Designing a minibinder against a muconolactone isomerase domain-containing protein

Target sequence: MIMKYLVHWKMRPAPAKEVLKLLDTDLKFCLNEMKEKRLLSSYAIAGRAEGFELFEVKNHEEIHKIIANAPFGPFLEFEVWPVVDFEFSLNTLKDVLEKSV

Starting binder sequence: SDDVDSFSIIVRVDTDDDVDIVLEIDVDEDGDASLSLSAYDDDGDEIYDLDLSSDDDDDVNFEFFELAAARMLAILLQLEGATVTEIEVKEN

Backbone model:
Amino acid sequence: MIMKYLVHWKMRPAPAKEVLKLLDTDLKFCLNEMKEKRLLSSYAIAGRAEGFELFEVKNHEEIHKIIANAPFGPFLEFEVWPVVDFEFSLNTLKDVLEKSV
Amino acid sequence: SDDVDSFSIIVRVDTDDDVDIVLEIDVDEDGDASLSLSAYDDDGDEIYDLDLSSDDDDDVNFEFFELAAARMLAILLQLEGATVTEIEVKEN
Repeated sequence: MIMKYLVHWKMRPAPAKEVLKLLDTDLKFCLNEMKEKRLLSSYAIAGRAEGFELFEVKNHEEIHKIIANAPFGPFLEFEVWPVVDFEFSLNTLKDVLEKSV
Repeated sequence: SDDVDSFSIIVRVDTDDDVDIVLEIDVDEDGDASLSLSAYDDDGDEIYDLDLSSDDDDDVNFEFFELAAARMLAILLQLEGATVTEIEVKEN
């Protein structure tokens, strides 16, 4: 079973020298997540130090590990939403209505 | 000709801890892009250098380049004590 998570990240103010030390590691981390087809999409919010990333993983433990291993984690605030495809949502509604009979 | 141009974006930021950062993003007429981030201490010595290109590696795709560019721009907005000292957009 594949789970989709929408992750909002926001960067807090950070010292330049600490950020520079983590840049290579962060970029390698992101590239690996894209190569493994876990990180599907990334969007920046124009004019702000924040964005959205869509992940597709097996379960909530995997998204937890991804967030916990984020190299900029000490400087980031995260919000995580489990999401479903629209078709799945409609099929779930159909199943619920049929059981209520 | 068409509106497909080469262009570059240059952003320079100075920080309170005496780091000078220069980010340059260049896009050529074929749509190939490159990103360079350099940082200098108060003696003018380079203390960090990063270069990425959208076509350097078969395993690196344009989506990764866009992520990296957006991430670097977001980071520049959040450096402590940061003052943007230059923003330049050039088209050819």

All structures and outcomes here come from computation, not experiment.

1. How does the starting binder fare with I10L, R71K and Q78A? Ile10 has no steady contact, Arg71 forms salt bridges with target Asp26 and Glu53, and Gln78 rests against target Met11 and Ala49 while hydrogen-bonding to Ala14, backbone to backbone. Result: The mutant outperforms the start in silico and becomes the working design. Lys71 keeps the salt bridges, Ala78 gives up only Ala49, and Leu10 makes no contact. A small residue may fit better at 78, though no mutation is tested alone.

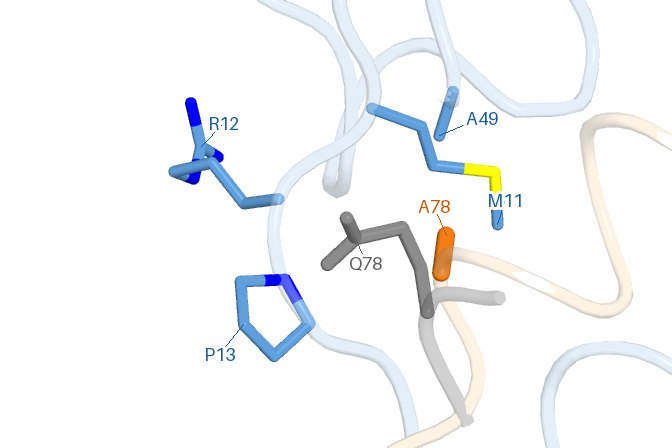
Q78A near target Met11, Arg12, Pro13 and Ala49, with the old side chain gray, the new one orange and the target blue. Each close-up shows one of several predicted models, with close polar atoms joined by dashes; the discussion ignores those that don't recur across predictions.

2. What follows from Y48F, I75V, A78Y and E80M? Binder Tyr48 lies against target Leu20 and Leu23 and hydrogen-bonds to Asp24. Ile75 touches target Met11 and Phe72, Ala78 touches Met11, and Glu80 meets Pro13 and Ala14. Result: Predicted binding is far worse. Phe48 lacks the hydroxyl that bonds to Asp24, and Val75 trades Met11 for Val19. These losses may outweigh the wider contacts of Tyr78 and Met80.

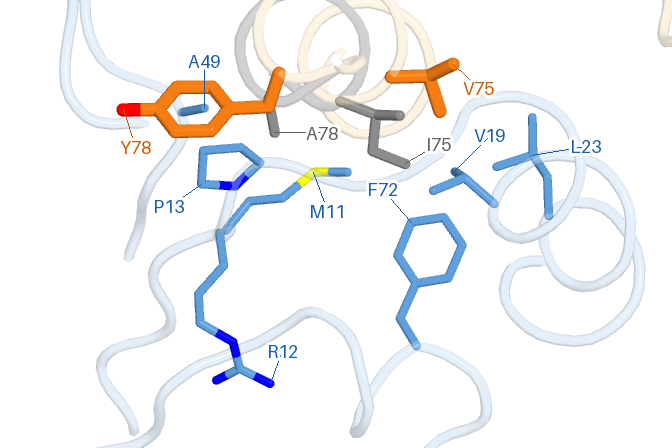
A78Y and I75V with target Met11, Pro13, Val19, Ala49 and Phe72.

3. What about A68L, I75F and E80D? Binder Ala68 only grazes target Leu27, Ile75 sits against Met11 and Phe72, and Glu80 against Pro13 and Ala14. Result: This mutant underperforms the working design in silico. Leu68 now leans on target Leu27, Phe75 adds Trp9, and Asp80 adds a hydrogen bond to the Ala14 backbone. These gains leave the decline unexplained.

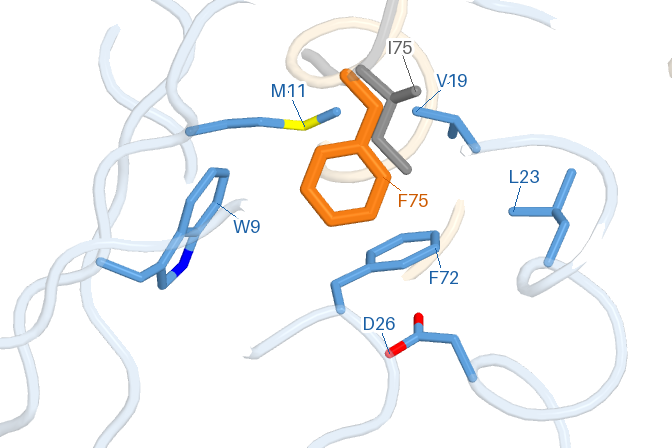
I75F among target Trp9, Met11, Val19, Leu23 and Phe72.

4. How do D17N, K71S and L79P affect the working design? Asp17 hydrogen-bonds to the backbone of target Ala16 and Lys17, Lys71 pairs with Asp26 and Glu53, and Leu79 covers Ala16 and Val19. Result: The mutant is predicted to bind far worse. Ser71, short and neutral, loses the salt bridges, Asn17 loses the bond to target Lys17, and Pro79 leaves Val19. Binder Tyr48 also drops its hydrogen bond. Leaving the target's acidic pair without a partner is plausibly costly.

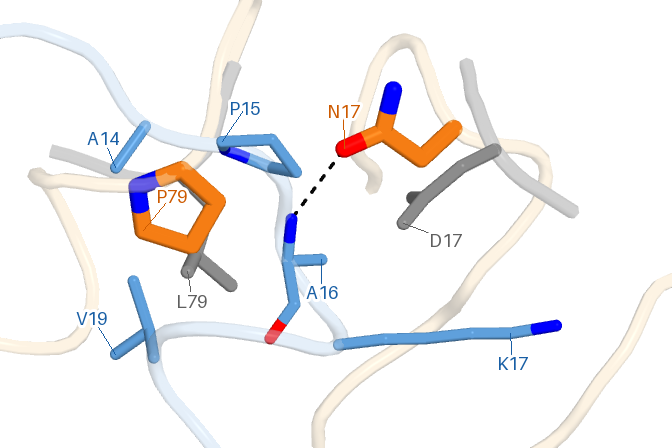
D17N and L79P beside target Pro15, Ala16, Lys17 and Val19.

5. What happens with L50V, F64L, L67F and A68L? Binder Leu50 touches target Leu27, which Ala68 grazes. Phe64 spans target Leu27, Leu31 and Met34, and Leu67 meets Cys30 and Ser42. Result: Predicted binding is worse. Phe67 adds target Met34 and Leu39, but Leu64 loses Leu27, and Val50 and Leu68 only brush it. Uncovering this hydrophobic residue may contribute.

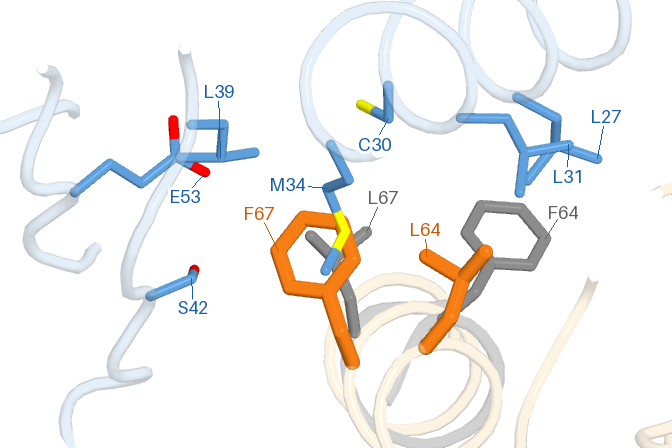
L67F and F64L facing target Leu27, Cys30, Leu31, Met34 and Leu39.

6. Where do D17I, L50I and E80P lead? Binder Asp17 bonds to the target backbone at Ala16 and Lys17, Leu50 touches Leu27, and the backbone of Glu80 bonds to that of Ala14. Result: In silico, the mutant underperforms by a wide margin. Ile50 adds target Leu23 and Asp24, but Ile17 cannot hydrogen-bond through its side chain, and Pro80, lacking a backbone NH, loses its hold. Binder Thr15 and Val19 also leave target Ala16, suggesting that this end of the interface loosens.

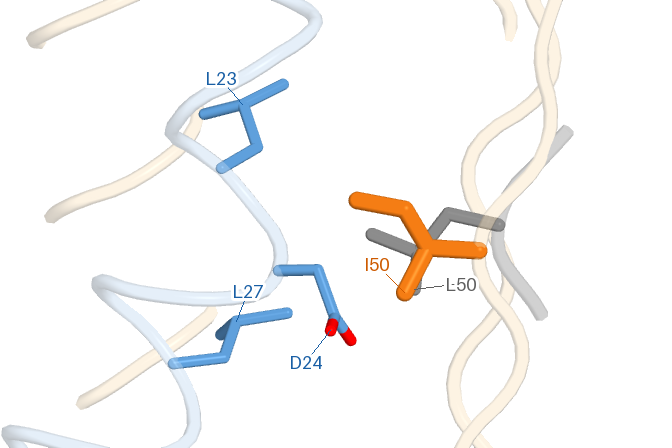
L50I beside target Leu23, Asp24 and Leu27.

7. What is the effect of F64Y, A78E and L79T? Binder Phe64 covers target Leu27, Leu31 and Met34, Ala78 touches Met11, and Leu79 touches Ala16 and Val19. Result: The prediction is for far worse binding. Tyr64 keeps its packing and adds a hydrogen bond to the target's Leu27 backbone, but Glu78 leaves Met11 and Thr79 leaves Val19. Binder Tyr48 loses its bond to target Asp24. Polar side chains may suit the hydrophobic surface around Met11 and Val19 poorly.

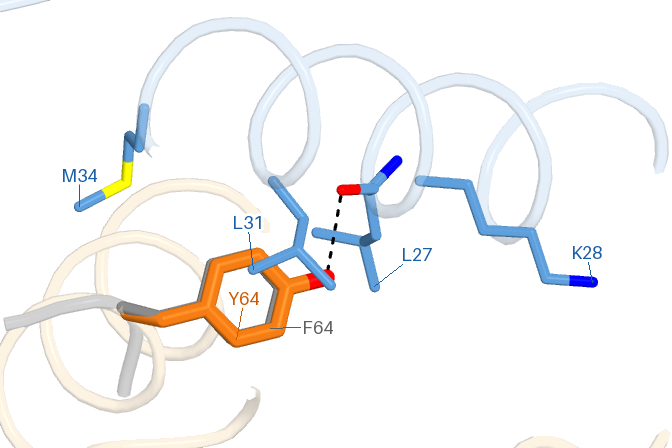
F64Y with target Leu27, Lys28, Leu31 and Met34.

8. How does a mutant with D5Q, D56A, V60L and A70G compare? Binder Asp5, Asp56 and Val60 have no steady contact, and Ala70 just brushes target Ala44. Result: It is predicted to bind better and becomes the working design. The longer Leu60 reaches target Met34 and Lys35, while the other mutated positions gain no contacts. Extra hydrophobic packing may help, as may changes within the binder itself; their shares cannot be separated.

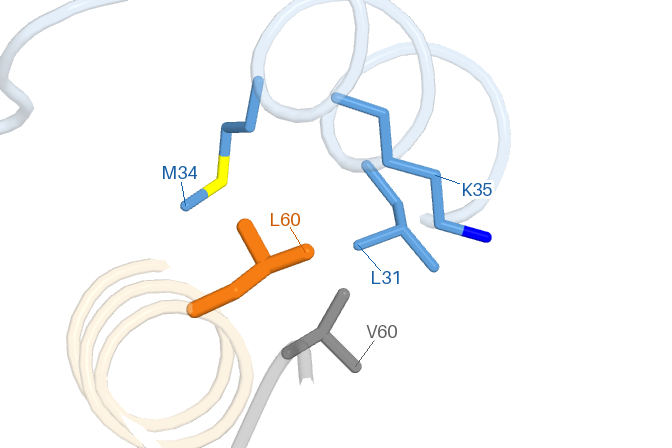
V60L near target Leu31, Met34 and Lys35.

9. What do S8T, D42E and M72L do? Binder Ser8 and Asp42 make no lasting contact, while Met72 rests on target Leu23. Result: Predicted binding is about the same, so the working design stays. Leu72 still touches target Leu23, and Thr8 and Glu42 remain out of contact, as might be expected of conservative substitutions.

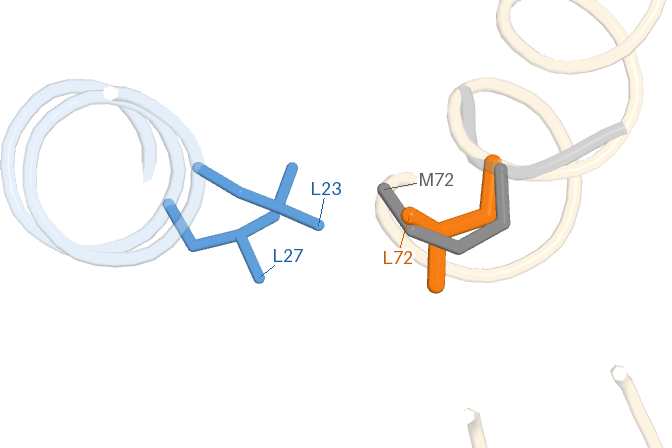
M72L beside target Leu23 and Leu27.

10. What comes of F64I, L67M, L79V and E80L? Binder Phe64 spans target Leu27, Leu31 and Met34, Leu67 meets Cys30 and Ser42, Leu79 covers Ala16 and Val19, and Glu80 holds Ala14. Result: The mutant underperforms heavily in silico. Val79 keeps its partners and Leu80 gains some, but Ile64 loses target Leu27, and Met67 shifts from Cys30 toward Met34 and Ser41. The binder's helix probably fits this surface less well.

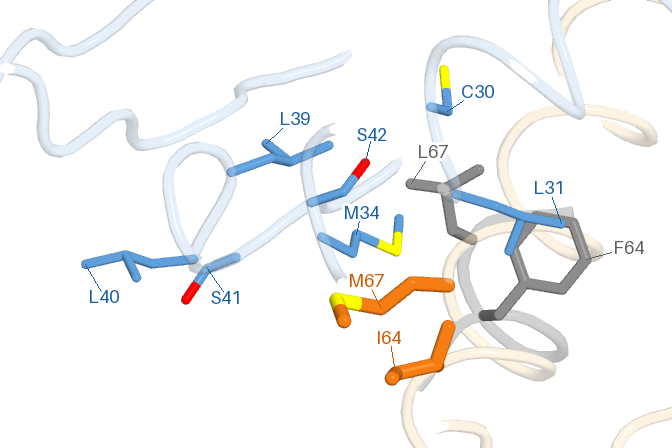
L67M and F64I facing target Cys30, Leu31, Met34, Ser41 and Ser42.

11. How do F64W, L67V and L79M fare? Binder Phe64 lies across target Leu27, Leu31 and Met34, Leu67 against Cys30 and Ser42, and Leu79 against Ala16 and Val19. Result: This combination is predicted to bind worse. Trp64 adds target Cys30, Val67 swaps Cys30 for Met34, and Met79 adds Leu20. However, binder Tyr48 leaves target Asp24 and binder Leu50 leaves Leu27, so the added bulk may displace the neighboring strand.

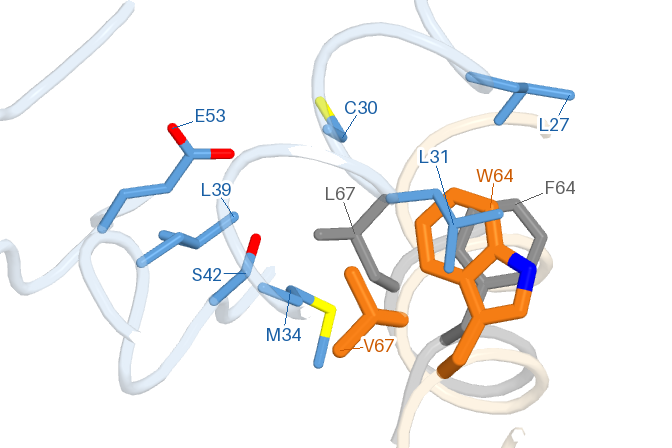
F64W and L67V with target Leu27, Cys30, Leu31, Met34 and Ser42.

12. What happens with L50M, L60W and A74G? Binder Leu50 touches target Leu27, Leu60 touches Met34 and Lys35, and Ala74 sits against Trp9 and Ala49. Result: The mutant performs about equally in silico and is not adopted. Met50 and Gly74 only skim the target, and Trp60 has no steady contact. The old contacts thus seem dispensable, which cautions against crediting Leu60 for the gain in mutant 8.

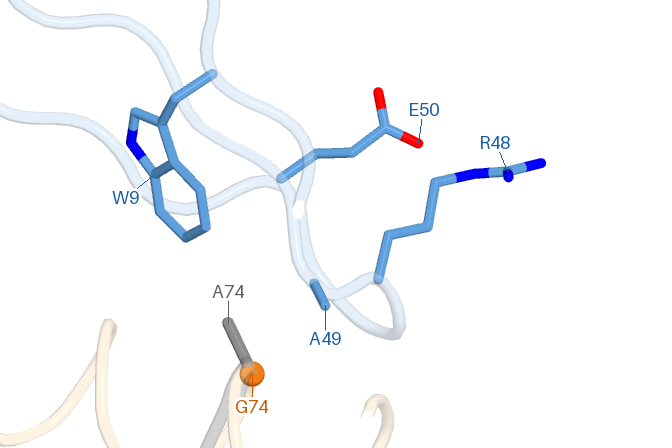
A74G near target Trp9, Arg48, Ala49 and Glu50.

13. What about Y48I, K71N, A74W and A78F? Binder Tyr48 lies on target Leu20 and Leu23 and bonds to Asp24, Lys71 pairs with Asp26 and Glu53, Ala74 touches Trp9 and Ala49, and Ala78 touches Met11. Result: Predicted binding is far worse, and no reliable bound arrangement emerges. New contacts are therefore unknown. Removing a hydroxyl and a charge while putting large rings in place of alanines could cost both polar pairing and fit.

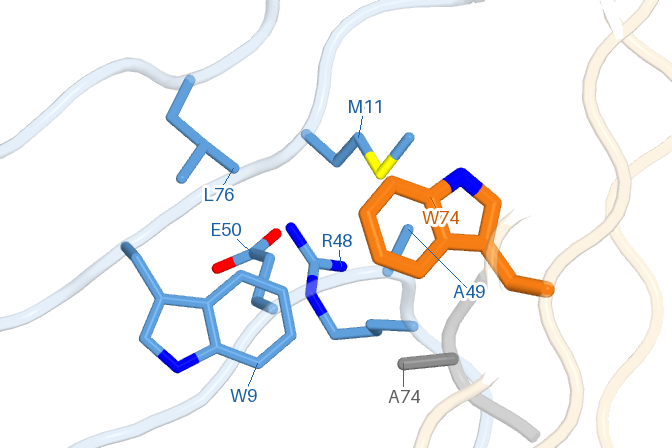
A74W laid onto the working design's pose, near target Trp9, Met11, Arg48 and Ala49.

14. What follows from D28E, D49K, M72I and A78Q? Binder Asp28 and Asp49 have no steady contact, Met72 touches target Leu23, and Ala78 meets Met11 and Ala14. Result: The mutant greatly underperforms in silico, and its placement on the target is uncertain. No contacts are available to explain this. Gln78 was accommodated in the starting design, so its return is not an obvious cause by itself.

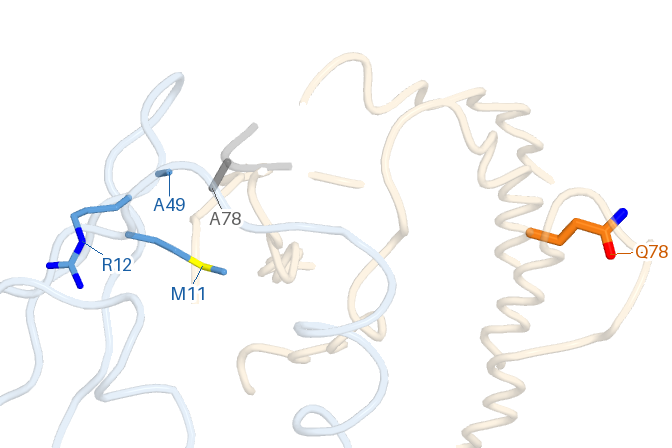
A78Q laid onto the working design's pose, near target Met11, Arg12 and Ala49.

15. How do L60F, E63K and A68I compare? Binder Leu60 rests on target Met34 and Lys35, Glu63 grazes Met34, and Ala68 grazes Leu27. Result: Predicted binding is essentially unchanged, and the working design is kept. Phe60 adds target Leu31, Ile68 settles against Leu27, and Lys63 stays peripheral. Extra packing here appears to bring little.

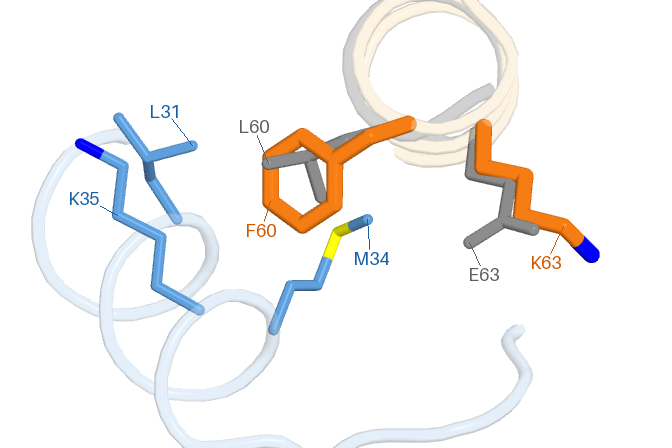
L60F and E63K beside target Leu31, Met34 and Lys35.

16. What is the effect of S8T, V11Q, D18G and I21L? Binder Ser8, Val11 and Asp18 have no steady contact, and Ile21 only brushes target Ala16. Result: The mutant outperforms the working design in silico and replaces it. Leu21 packs against target Leu20 and binder Ile75 gains Leu23, although binder Ala39 and Leu50 lose their contacts. The other mutated residues stay out of contact. Leucine's shape may suit this hydrophobic patch, but its contribution is not isolated.

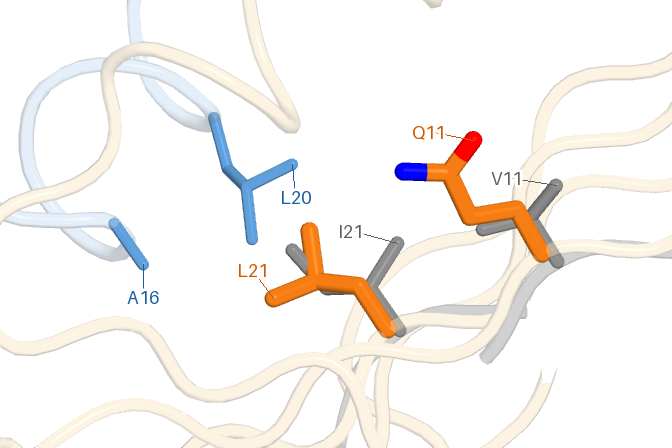
I21L and V11Q, shown with target Ala16 and Leu20.

Mutant 16 is the best design overall, carrying the mutations of mutants 1, 8 and 16. It is predicted to bind far better than the start, with a confidently modelled interface.

Final binder sequence: SDDVQSFTILQRVDTDDGVDLVLEIDVDEDGDASLSLSAYDDDGDEIYDLDLSSDADDDLNFEFFELAAGKMLAILLALEGATVTEIEVKEN

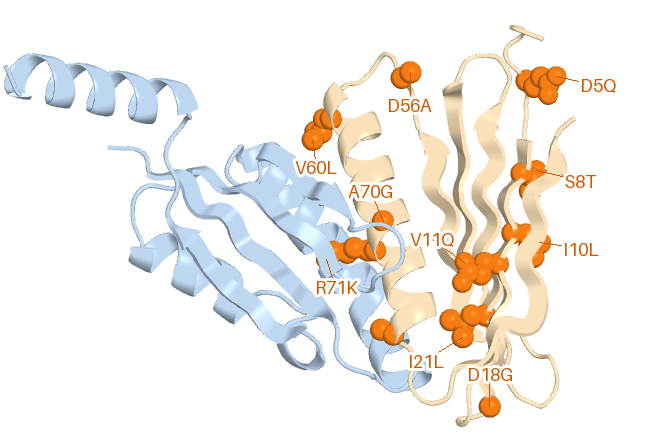
The final complex, with the target pale blue, the binder pale orange and side chains that differ from the start as orange spheres.

The predictions favor well-fitted hydrophobic side chains along the target's helical surface: binder Phe64 over target Leu27, Leu31 and Met34, Leu67 at Cys30 and Ser42, Ile75 among Met11, Val19, Leu23 and Phe72, Leu79 at Ala16 and Val19, and Leu21 at Leu20. They also favor polar anchors: a tyrosine at binder position 48 for target Asp24, a positive charge at 71 for Asp26, an aspartate at 17 for the backbone of Ala16 and Lys17, and backbone hydrogen bonds from 78 and 80 to Ala14. Small residues appear to suit binder positions 74 and 78, while 60 tolerates several large hydrophobic ones.

Since mutations came in groups, the warnings apply to combinations. The predictions disfavor those that remove the polar anchors, put proline at binder position 79 or 80, enlarge Ala78, or replace Phe64, Leu67, Ile75 or Leu79, even when the replacement touches more of the target.